Researcher: This site on small ribosomal subunit protein uS10 mixes greasy helix and strand side chains with charged ones. How can an antibody Fv cover the former without stranding the latter away from water?

The target sequence is: MANQRIRIRLKAFDHRLIDQSAREIVETAKRTGAHVKGPIPLPVKKEKFTILISPHVNKDARDQYEIRTHKRLMDIIDPTDKTVDALMKLDLAAGVDVQIKLY

The starting Fv, numbered sequentially along each chain, is: VH: EVQLQESGPGLVKPGGSLSLSCAASGFSLFFYYMSWVRQTPERGLEWVAYITSSGESAYAPSTVKGRFTVSRDNAKNTLYLQMNSLTSEDTAVYYCAAETLLTKNYFQYWGQGTLVTVSS VL: DIQMTQSPASLSASVGDRVTITCRASENIDNRLAWYQQKPGKSPKLLVYNANSLQEGVPSRFSGSGSGTDFSLTISSLQPEDFATYYCQHSYRSPYTFGSGTKLEIK

Modelled complex:
């Protein structure tokens, strides 16, 4: 059971929040003696929107807007029970979505 | 498939002791804080205790502190509750539960429940 | 201890109705609130955590809202399988207490 792995996927609209949360997770895991791979940036999800500008200006004119979803992936290798407890005590920033897969 | 299965005897006299166990399958207890929660029609759901992955425990102080001991054996993938000095107020359905990961102290996986009856 | 007050204690509604159940904490618990569904003879099932985060596998007709002391669970279009008792529970600090429940009956 000592060869287990915790895979953590983070998502956020604000890259500064995701990097802050990733750093907190990495530092916490390393402090408990676990080995960490990553964080690795995953492809940014981009959603583009077109808004037609006022009809009394120019019907062909438009603005384009973009929402970006940043993603990070990390693995915690050979976590100890103290690693798990320390991670469970973290308060991650609001606006960061966390998905976990146990390996 | 994730499963939690409680076992233990269902009937004990007042003042007696009872040990409950909860076997997990389809996942490793190692990653989870584990809890015991009990339920009666009169009092509803009542958190009893949790135990962390490293074996640190906490208890609901008004009803169970000093009489109940939660423990875990990660190698056997099993959670335990030792109950001493039982009274009729301890009659309930007892659930074991695995807490949510990283979001703390919500109960994601539940066992089927085991009825503990304390009566003369 | 933090006390959780649910209302109403029971509720009757028709299939397709929008239903809202409320939960009030005796002190500020930030967003540390969960909702559970329990059908007769079954164990509770986690629906919502952190006030508004939907648990995997839960139908999107369920939603949670609120923060601080006032929280609600909404079912946007009631289905026959939603007959159950619903409980709130805080995770702010030990002991983690539950509300007394709201029994939802389908007309």
């Amino acid at each position: 059971m000592a060869n287990q792995r915790i895979r953590i996927r983070l998502k956020a609209f604000d890259h500064r929040l995701i990097d802050q949360s990733a750093r907190e997770i990495v530092e916490t895991a390393k402090r408990t003696g676990a080995h960490v791979k990553g964080p690795i940036p995953l492809p940014v999800k981009k959603e583009k929107f077109t808004i037609l500008i006022s009809p009394h200006v120019n019907k062909d004119a438009r603005d384009q807007y973009e929402i970006r979803t940043h993603k990070r992936l990390m693995d915690i290798i050979d976590p100890t029970d103290k690693t798990v407890d320390a991670l469970m005590k973290l308060d991650l920033a609001a606006g960061v979505d966390v998905q976990i897969k146990l390996y | 498939e994730v499963q939690l299965q409680e076992s233990g005897p269902g009937l004990v006299k007042p003042g007696g002791s009872l040990s409950l166990s909860c076997a997990a399958s389809g996942f490793s207890l190692f990653f989870y804080y584990m809890s015991w929660v009990r339920q009666t029609p009169e009092r509803g759901l009542e958190w009893v205790a949790y135990i962390t992955s490293s074996g640190e425990s906490a208890y609901a102080p008004s009803t169970v502190k000093g009489r109940f001991t939660v423990s875990r054996d990660n190698a056997k993938n099993t959670l335990y509750l030792q109950m001493n000095s039982l009274t009729s107020e301890d009659t309930a359905v007892y659930y074991c539960a695995a807490e949510t990961l990283l979001t703390k102290n919500y109960f994601q996986y539940w066992g089927q429940g085991t009825l503990v009856t304390v009566s003369s | 201890d933090i006390q959780m007050t649910q209302s109403p204690a029971s509720l009757s509604a028709s299939v397709g109705d929008r239903v809202t159940i409320t939960c009030r904490a005796s002190e500020n618990i930030d967003n540390r609130l969960a909702w559970y569904q329990q059908k007769p003879g079954k164990s509770p099932k986690l629906l919502v955590y952190n006030a508004n985060s939907l648990q995997e596998g839960v139908p999107s007709r369920f939603s949670g809202s609120g923060s601080g002391t006032d929280f609600s669970l909404t079912i946007s279009s009631l289905q026959p399988e939603d007959f159950a008792t619903y409980y709130c529970q805080h995770s702010y600090r030990s002991p983690y207490t539950f509300g007394s429940g709201t029994k939802l009956e389908i007309k």

Modeller: All structures and binding effects here are computed estimates, not measurements. Initially, heavy-chain CDR-H1 and CDR-H2 meet the target's helix around Asp85, while CDR-H1 and CDR-H3 reach its strands.

Researcher: How does heavy-chain p.Phe31Tyr + p.Leu101Ile + p.Lys104Gly compare with the starting design?

Modeller: It is predicted to bind worse. Originally, Phe31 touches target Gln4, Ile6 and Leu102, Leu101 meets target Ile100, and Lys104 pairs with target Asp91. Glycine cannot keep that salt bridge, but the variant has no reliable placement, so the cause is uncertain.

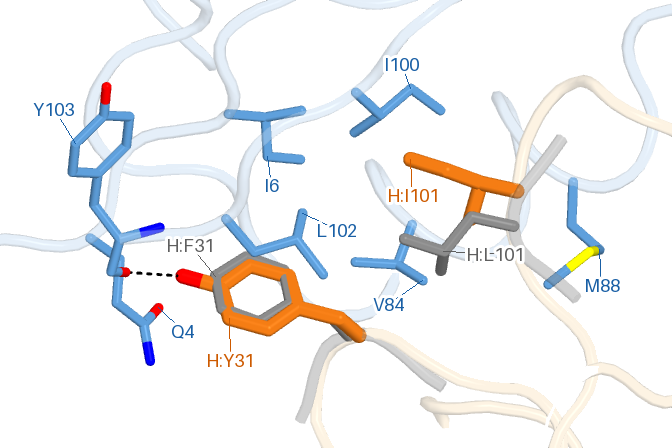
Heavy-chain p.Phe31Tyr + p.Leu101Ile near target Ile6 and Ile100, with old side chains gray, new ones orange and target residues blue. Throughout, dashed lines are the polar contacts of just the one model drawn; only those that persist from model to model count as bonds in the text.

Researcher: Gain, loss or no change from heavy-chain p.Phe31Tyr + p.Asn105His with light-chain p.Ser53Arg?

Modeller: A predicted gain, making this the incumbent. Tyr31 still touches target Ile6 and Leu102 and adds a hydrogen bond to target Tyr103's backbone. Arg53 forms a salt bridge with target Asp97, where serine had no steady partner. Either could help; position 105 makes no lasting contact before or after.

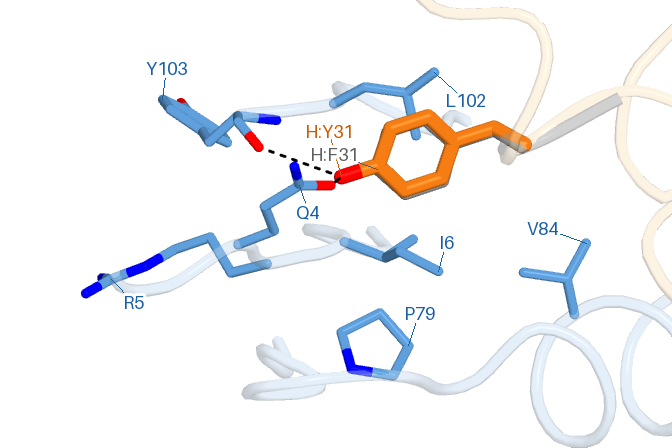
Heavy-chain p.Phe31Tyr beside target Ile6, Leu102 and Tyr103.

Researcher: Which way would heavy-chain p.Tyr31Trp + p.Ser54Glu + p.Leu102Met move binding?

Modeller: Sharply downward in the prediction, with no dependable pose. Ser54 hydrogen-bonds to target Asp85 beside Asp81, so glutamate there plausibly meets repulsion. Tyr31's hydroxyl and heavy-chain Leu102's fit against target Leu87 and Ile100 are also at stake.

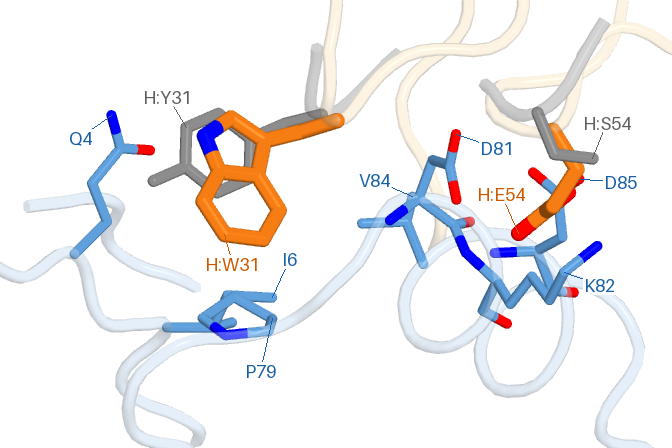
Heavy-chain p.Tyr31Trp + p.Ser54Glu, laid onto the incumbent's pose, near target Ile6, Asp81 and Asp85.

Researcher: How does heavy-chain p.Tyr32Gly + p.Ser53Asn compare?

Modeller: Predicted binding is far worse, and placement is uncertain. Glycine removes the ring resting on target Leu102, while asparagine may crowd Ser53's spot against target Asp81 and Val84.

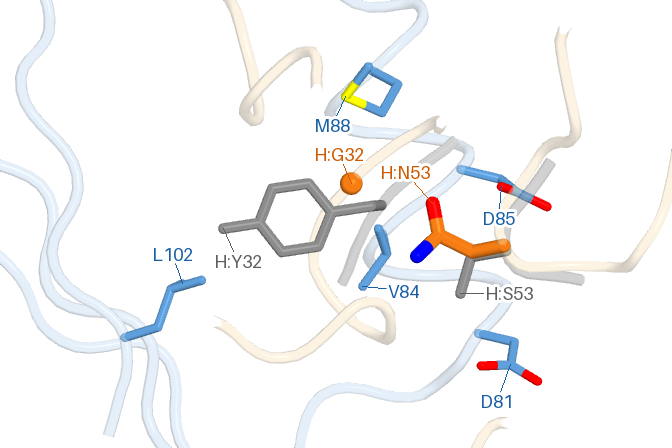
Heavy-chain p.Tyr32Gly + p.Ser53Asn near target Asp81, Val84 and Leu102.

Researcher: Gain or loss from heavy-chain p.Tyr31Arg + p.Leu102Val?

Modeller: A large predicted loss, without a trustworthy pose. Arginine brings charge to a ring's place on target Ile6 and Leu102, and the shorter valine may struggle to reach target Leu87 and Ile100.

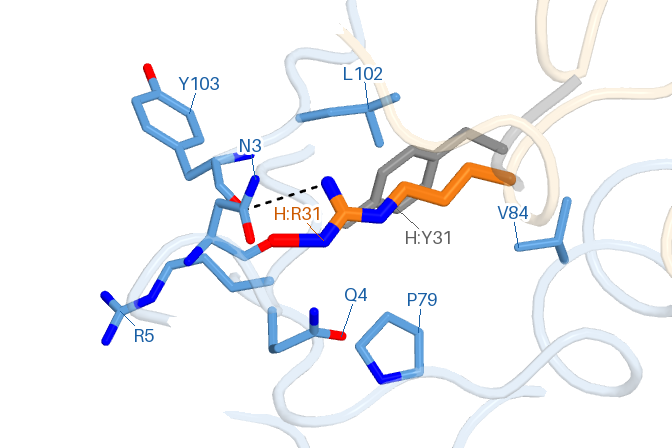
Heavy-chain p.Tyr31Arg near target Pro79, Val84 and Leu102.

Researcher: Where would heavy-chain p.Phe30Leu + p.Tyr33His + p.Ser54Arg take binding?

Modeller: Steeply downward, as modelled, with the pose unresolved. Smaller side chains replace Phe30 by target Pro79 and Tyr33 over target Met88. Arginine complements the acidic helix in charge, but may not reproduce Ser54's short hydrogen bond to target Asp85.

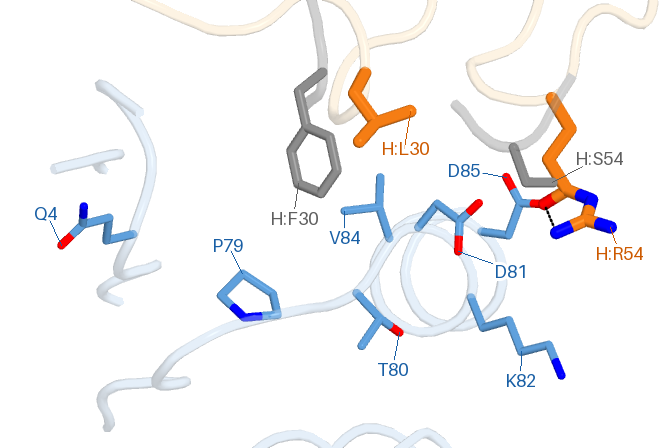
Heavy-chain p.Phe30Leu + p.Ser54Arg near target Pro79, Asp81 and Asp85.

Researcher: How does heavy-chain p.Tyr31Met + p.Tyr33Trp measure up?

Modeller: It is predicted to bind far better and becomes the incumbent. Met31 gives up the bond to target Tyr103 but reaches target Pro79 and Val84 as well as Ile6 and Leu102. Trp33 keeps tyrosine's contacts with target Asp85 and Met88, adds Lys89, and hydrogen-bonds to Asp85. Flexible methionine and a broad indole with an NH donor seem well matched to these surfaces. An unfavorable approach of heavy-chain Glu56 to target Asp85 also disappears.

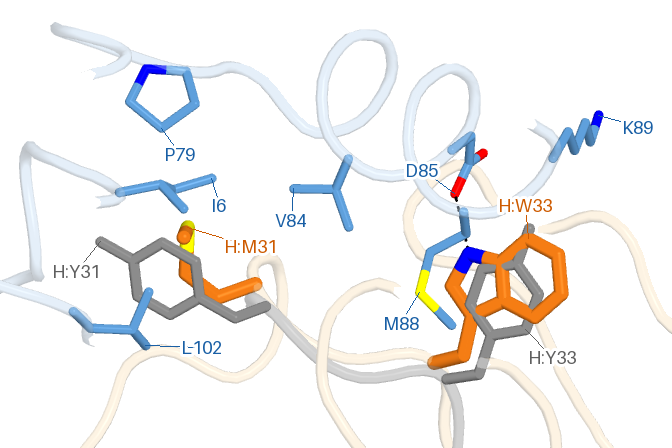
Heavy-chain p.Tyr31Met + p.Tyr33Trp against target Ile6, Val84, Asp85 and Met88.

Researcher: Gain, loss or neither from heavy-chain p.Ser54His + p.Leu102Trp?

Modeller: Essentially no predicted change, so the incumbent stays. His54 trades serine's side-chain bond to target Asp85 for one to Asp81. Trp102 extends beyond leucine's reach to target Ile25, Leu92 and Val98, and bonds to Leu87's backbone. This hydrophobic patch evidently has room, though the extra contact brings no net benefit here.

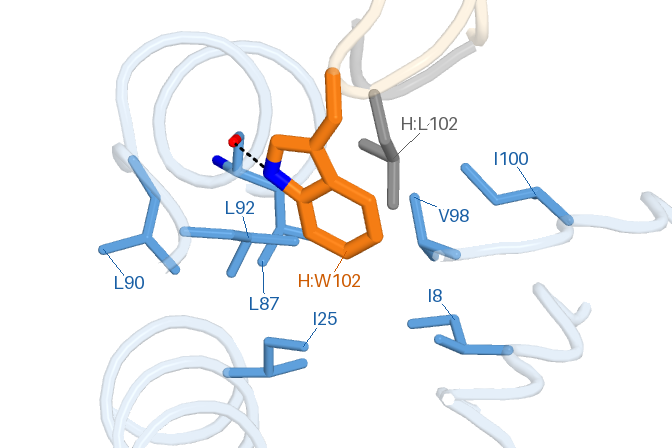
Heavy-chain p.Leu102Trp among target Ile8, Ile25, Leu87 and Leu92.

Researcher: In what direction would heavy-chain p.Ser53Asp + p.Lys104Arg move binding?

Modeller: Far downward, by prediction, with no settled pose. Ser53's backbone bonds to target Asp85 next to Asp81, so an added carboxylate probably faces repulsion. Arginine keeps Lys104's charge near target Met88 and seems the milder change.

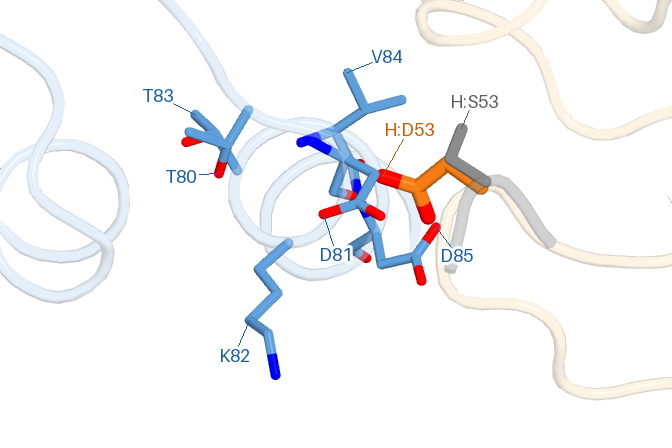
Heavy-chain p.Ser53Asp, laid onto the incumbent's pose, near target Asp81 and Asp85.

Researcher: How does heavy-chain p.Trp33Tyr + p.Leu101Tyr compare?

Modeller: Its predicted binding is far worse. Tyr33 still touches target Asp85 and Met88 but loses the hydrogen bond and the Lys89 contact. Tyr101 adds target Ile6 and Val84, while heavy-chain Met31 loses Val84, suggesting competition for space. Either mutation could be responsible.

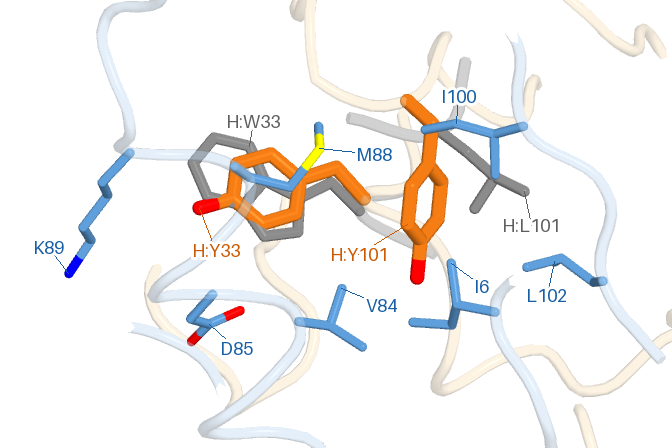
Heavy-chain p.Trp33Tyr + p.Leu101Tyr near target Val84, Asp85 and Ile100.

Researcher: Gain or loss from heavy-chain p.Ser53Tyr + p.Lys104Phe?

Modeller: A large computed loss, with no credible placement. A rigid ring may not fit where Ser53 nestles against target Asp81 and Val84. Phenylalanine also replaces the flexible, charged lysine along target Met88.

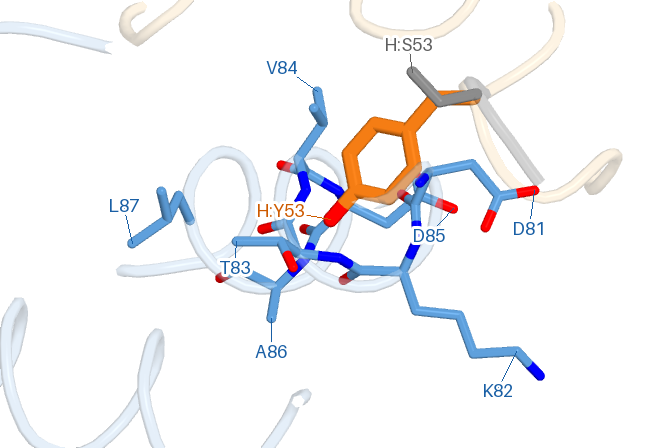
Heavy-chain p.Ser53Tyr, laid onto the incumbent's pose, near target Asp81, Val84 and Asp85.

Researcher: Which way does binding go with heavy-chain p.Leu102Ile + p.Lys104Phe and light-chain p.Arg53Gly?

Modeller: Downward, in the model. Ile102 keeps target Ile8, Leu87 and Ile100 but loses Met88, which Phe104 only grazes. Gly53 forfeits the salt bridge to target Asp97, and a new one between light-chain Arg32 and target Asp91 apparently does not compensate. Since Phe104 permits a pose here, Tyr53 looks the likelier problem in the previous variant.

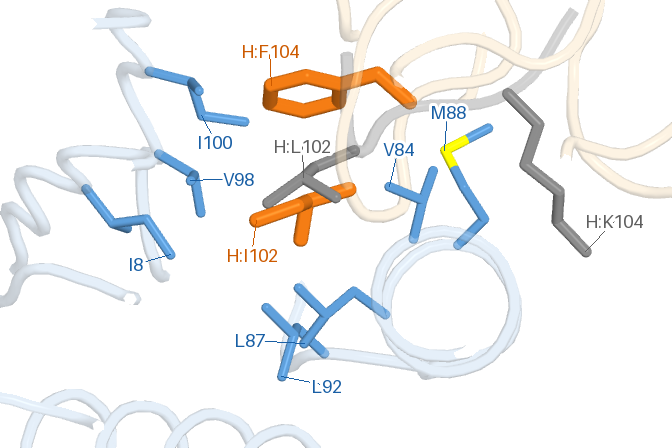
Heavy-chain p.Leu102Ile + p.Lys104Phe near target Leu87, Met88 and Ile100.

Researcher: How does heavy-chain p.Phe30Met + p.Ser53Ala fare?

Modeller: It is predicted to bind comparably, and the incumbent stands. Ala53 preserves serine's contacts, including the backbone bond to target Asp85, so the hydroxyl seems dispensable. Met30 merely brushes the region where phenylalanine meets target Thr80 and Asp81, suggesting that contact is secondary.

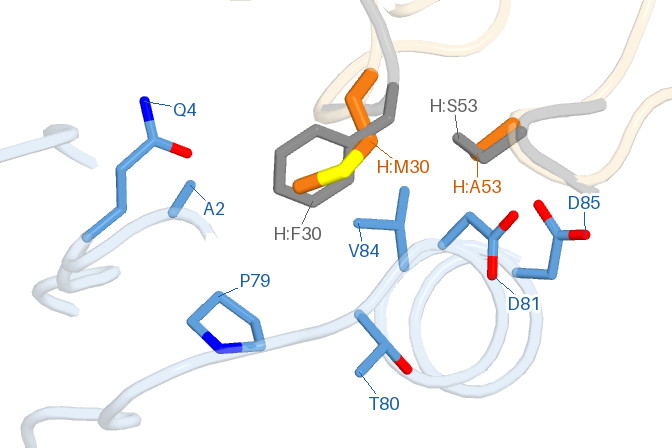
Heavy-chain p.Phe30Met + p.Ser53Ala near target Pro79, Asp81 and Val84.

Researcher: Gain or loss from heavy-chain p.Ser53Met + p.Thr103Arg?

Modeller: A predicted loss. Met53 retains serine's contacts, and Arg103 bonds to target Val98's backbone, whereas threonine only skimmed target Met88. However, heavy-chain Thr52 loses its hydrogen bond to target Asp85, and heavy-chain Leu101 changes partners. The added bulk may disturb these neighbours.

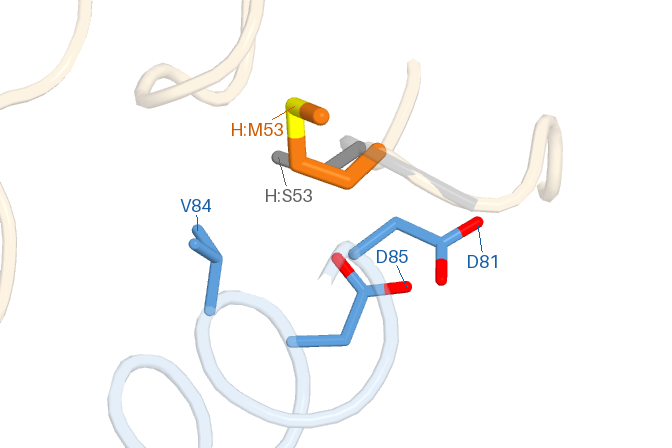
Heavy-chain p.Ser53Met beside target Asp81, Val84 and Asp85.

Researcher: Where would heavy-chain p.Ser53Tyr + p.Leu102Asp move binding?

Modeller: Strongly downward, as computed, leaving no reliable pose. Tyrosine may again crowd the target helix. Aspartate puts a charge where leucine meets target Ile8, Leu87 and Ile100, none of which can replace the water it would shed.

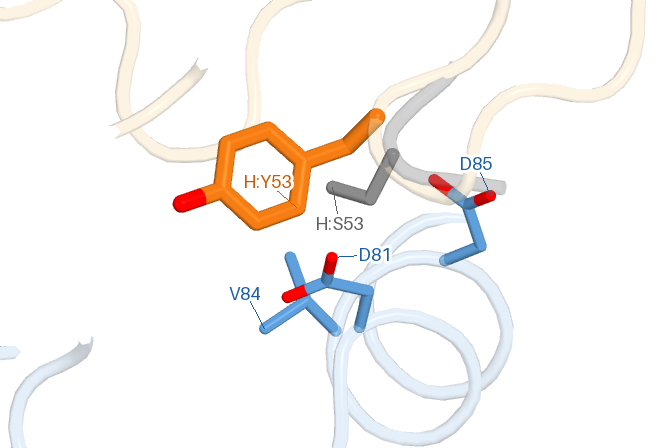
Heavy-chain p.Ser53Tyr near target Asp81, Val84 and Asp85.

Researcher: How does heavy-chain p.Met31Tyr + p.Thr52Ser + p.Lys104Gly compare?

Modeller: It is expected to bind worse. Tyr31 recovers the bond to target Tyr103 but loses methionine's contacts with target Pro79 and Val84. Ser52 keeps threonine's bond to target Asp85, while Gly104 scarcely reaches target Met88. Reduced hydrophobic cover is a plausible cause.

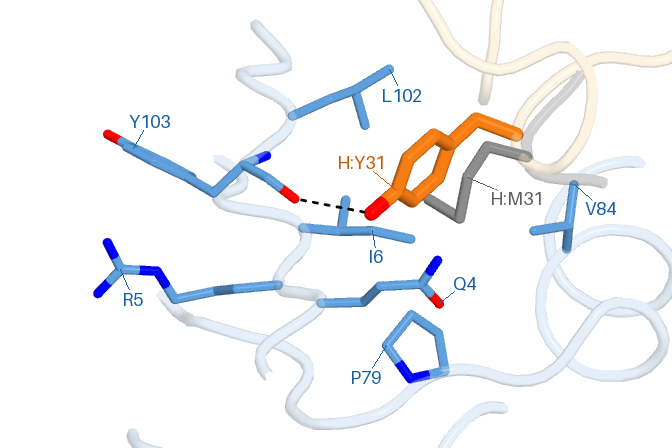
Heavy-chain p.Met31Tyr near target Ile6, Val84 and Tyr103.

Researcher: Gain or loss from heavy-chain p.Trp33Lys + p.Thr100Ile?

Modeller: A large predicted loss. Lys33 keeps only target Met88, losing tryptophan's contacts with Lys89 and, despite the opposite charge, Asp85. Ile100, like threonine, hardly meets the target. The pose shifts, and heavy-chain Met31 leaves target Pro79 and Val84, suggesting the indole helps seat the loop.

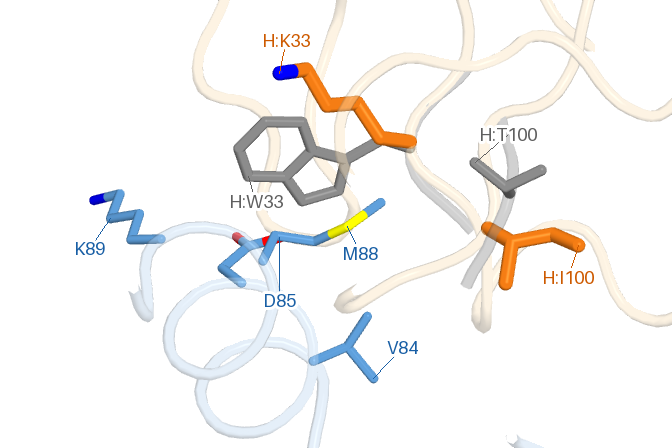
Heavy-chain p.Trp33Lys + p.Thr100Ile near target Asp85, Met88 and Lys89.

Researcher: In what direction would heavy-chain p.Glu56Asp with light-chain p.Tyr49Met move binding?

Modeller: Neither way; predicted binding stays about level. The shorter Asp56 loses glutamate's salt bridge to target Lys89, which therefore seems to contribute little. Light-chain position 49 has no steady target contact with either residue.

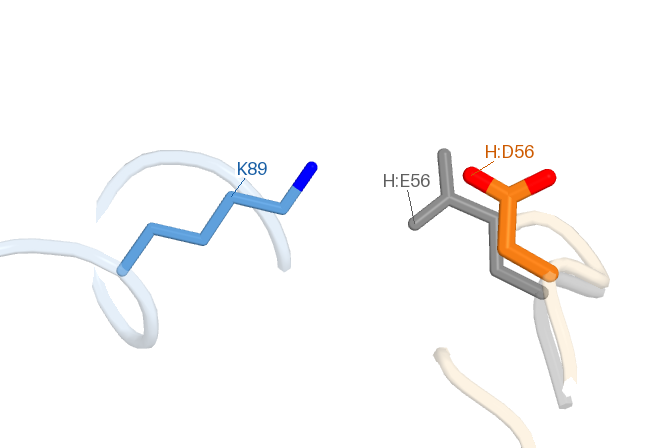
Heavy-chain p.Glu56Asp near target Lys89.

Researcher: Which design is best overall?

Modeller: The incumbent carrying heavy-chain p.Phe31Met + p.Tyr33Trp + p.Asn105His and light-chain p.Ser53Arg. It is predicted to bind far better than the start, with moderate confidence in its interface.

Its sequence is: VH: EVQLQESGPGLVKPGGSLSLSCAASGFSLFMYWMSWVRQTPERGLEWVAYITSSGESAYAPSTVKGRFTVSRDNAKNTLYLQMNSLTSEDTAVYYCAAETLLTKHYFQYWGQGTLVTVSS VL: DIQMTQSPASLSASVGDRVTITCRASENIDNRLAWYQQKPGKSPKLLVYNANRLQEGVPSRFSGSGSGTDFSLTISSLQPEDFATYYCQHSYRSPYTFGSGTKLEIK

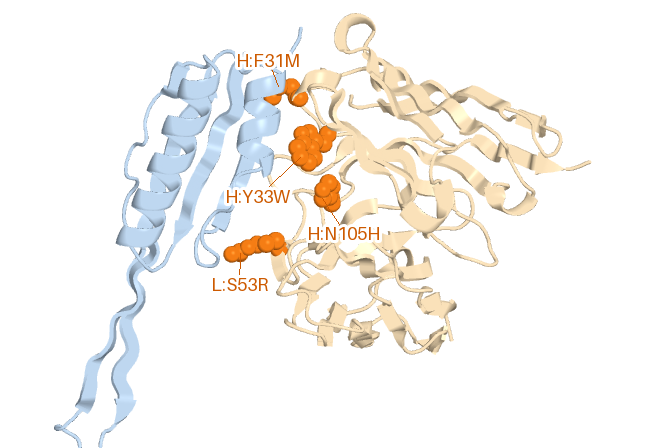
The whole final complex, with the target pale blue, the binder pale orange and side chains differing from the start as orange spheres.

Researcher: What does this target want from a binder?

Modeller: Every variant combines mutations, so individual preferences are inferred. The predictions favor flexible, nonpolar heavy-chain Met31 across target Ile6, Pro79, Val84 and Leu102, together with heavy-chain Trp33 covering target Met88 and bonding to Asp85. That aspartate also takes hydrogen bonds from heavy-chain positions 52 to 54, with small serine or alanine preferred at 53.

The target's patch around Ile8, Leu87 and Ile100 suits heavy-chain Leu101 and Leu102, with room for tryptophan at 102. At the edges, the predictions favor keeping heavy-chain Tyr32 and Lys104, and light-chain Arg53 opposite target Asp97. They argue against acids at heavy-chain 53 or 54, bulk at 53, and charges in place of the hydrophobic side chains at 31, 33 or 102.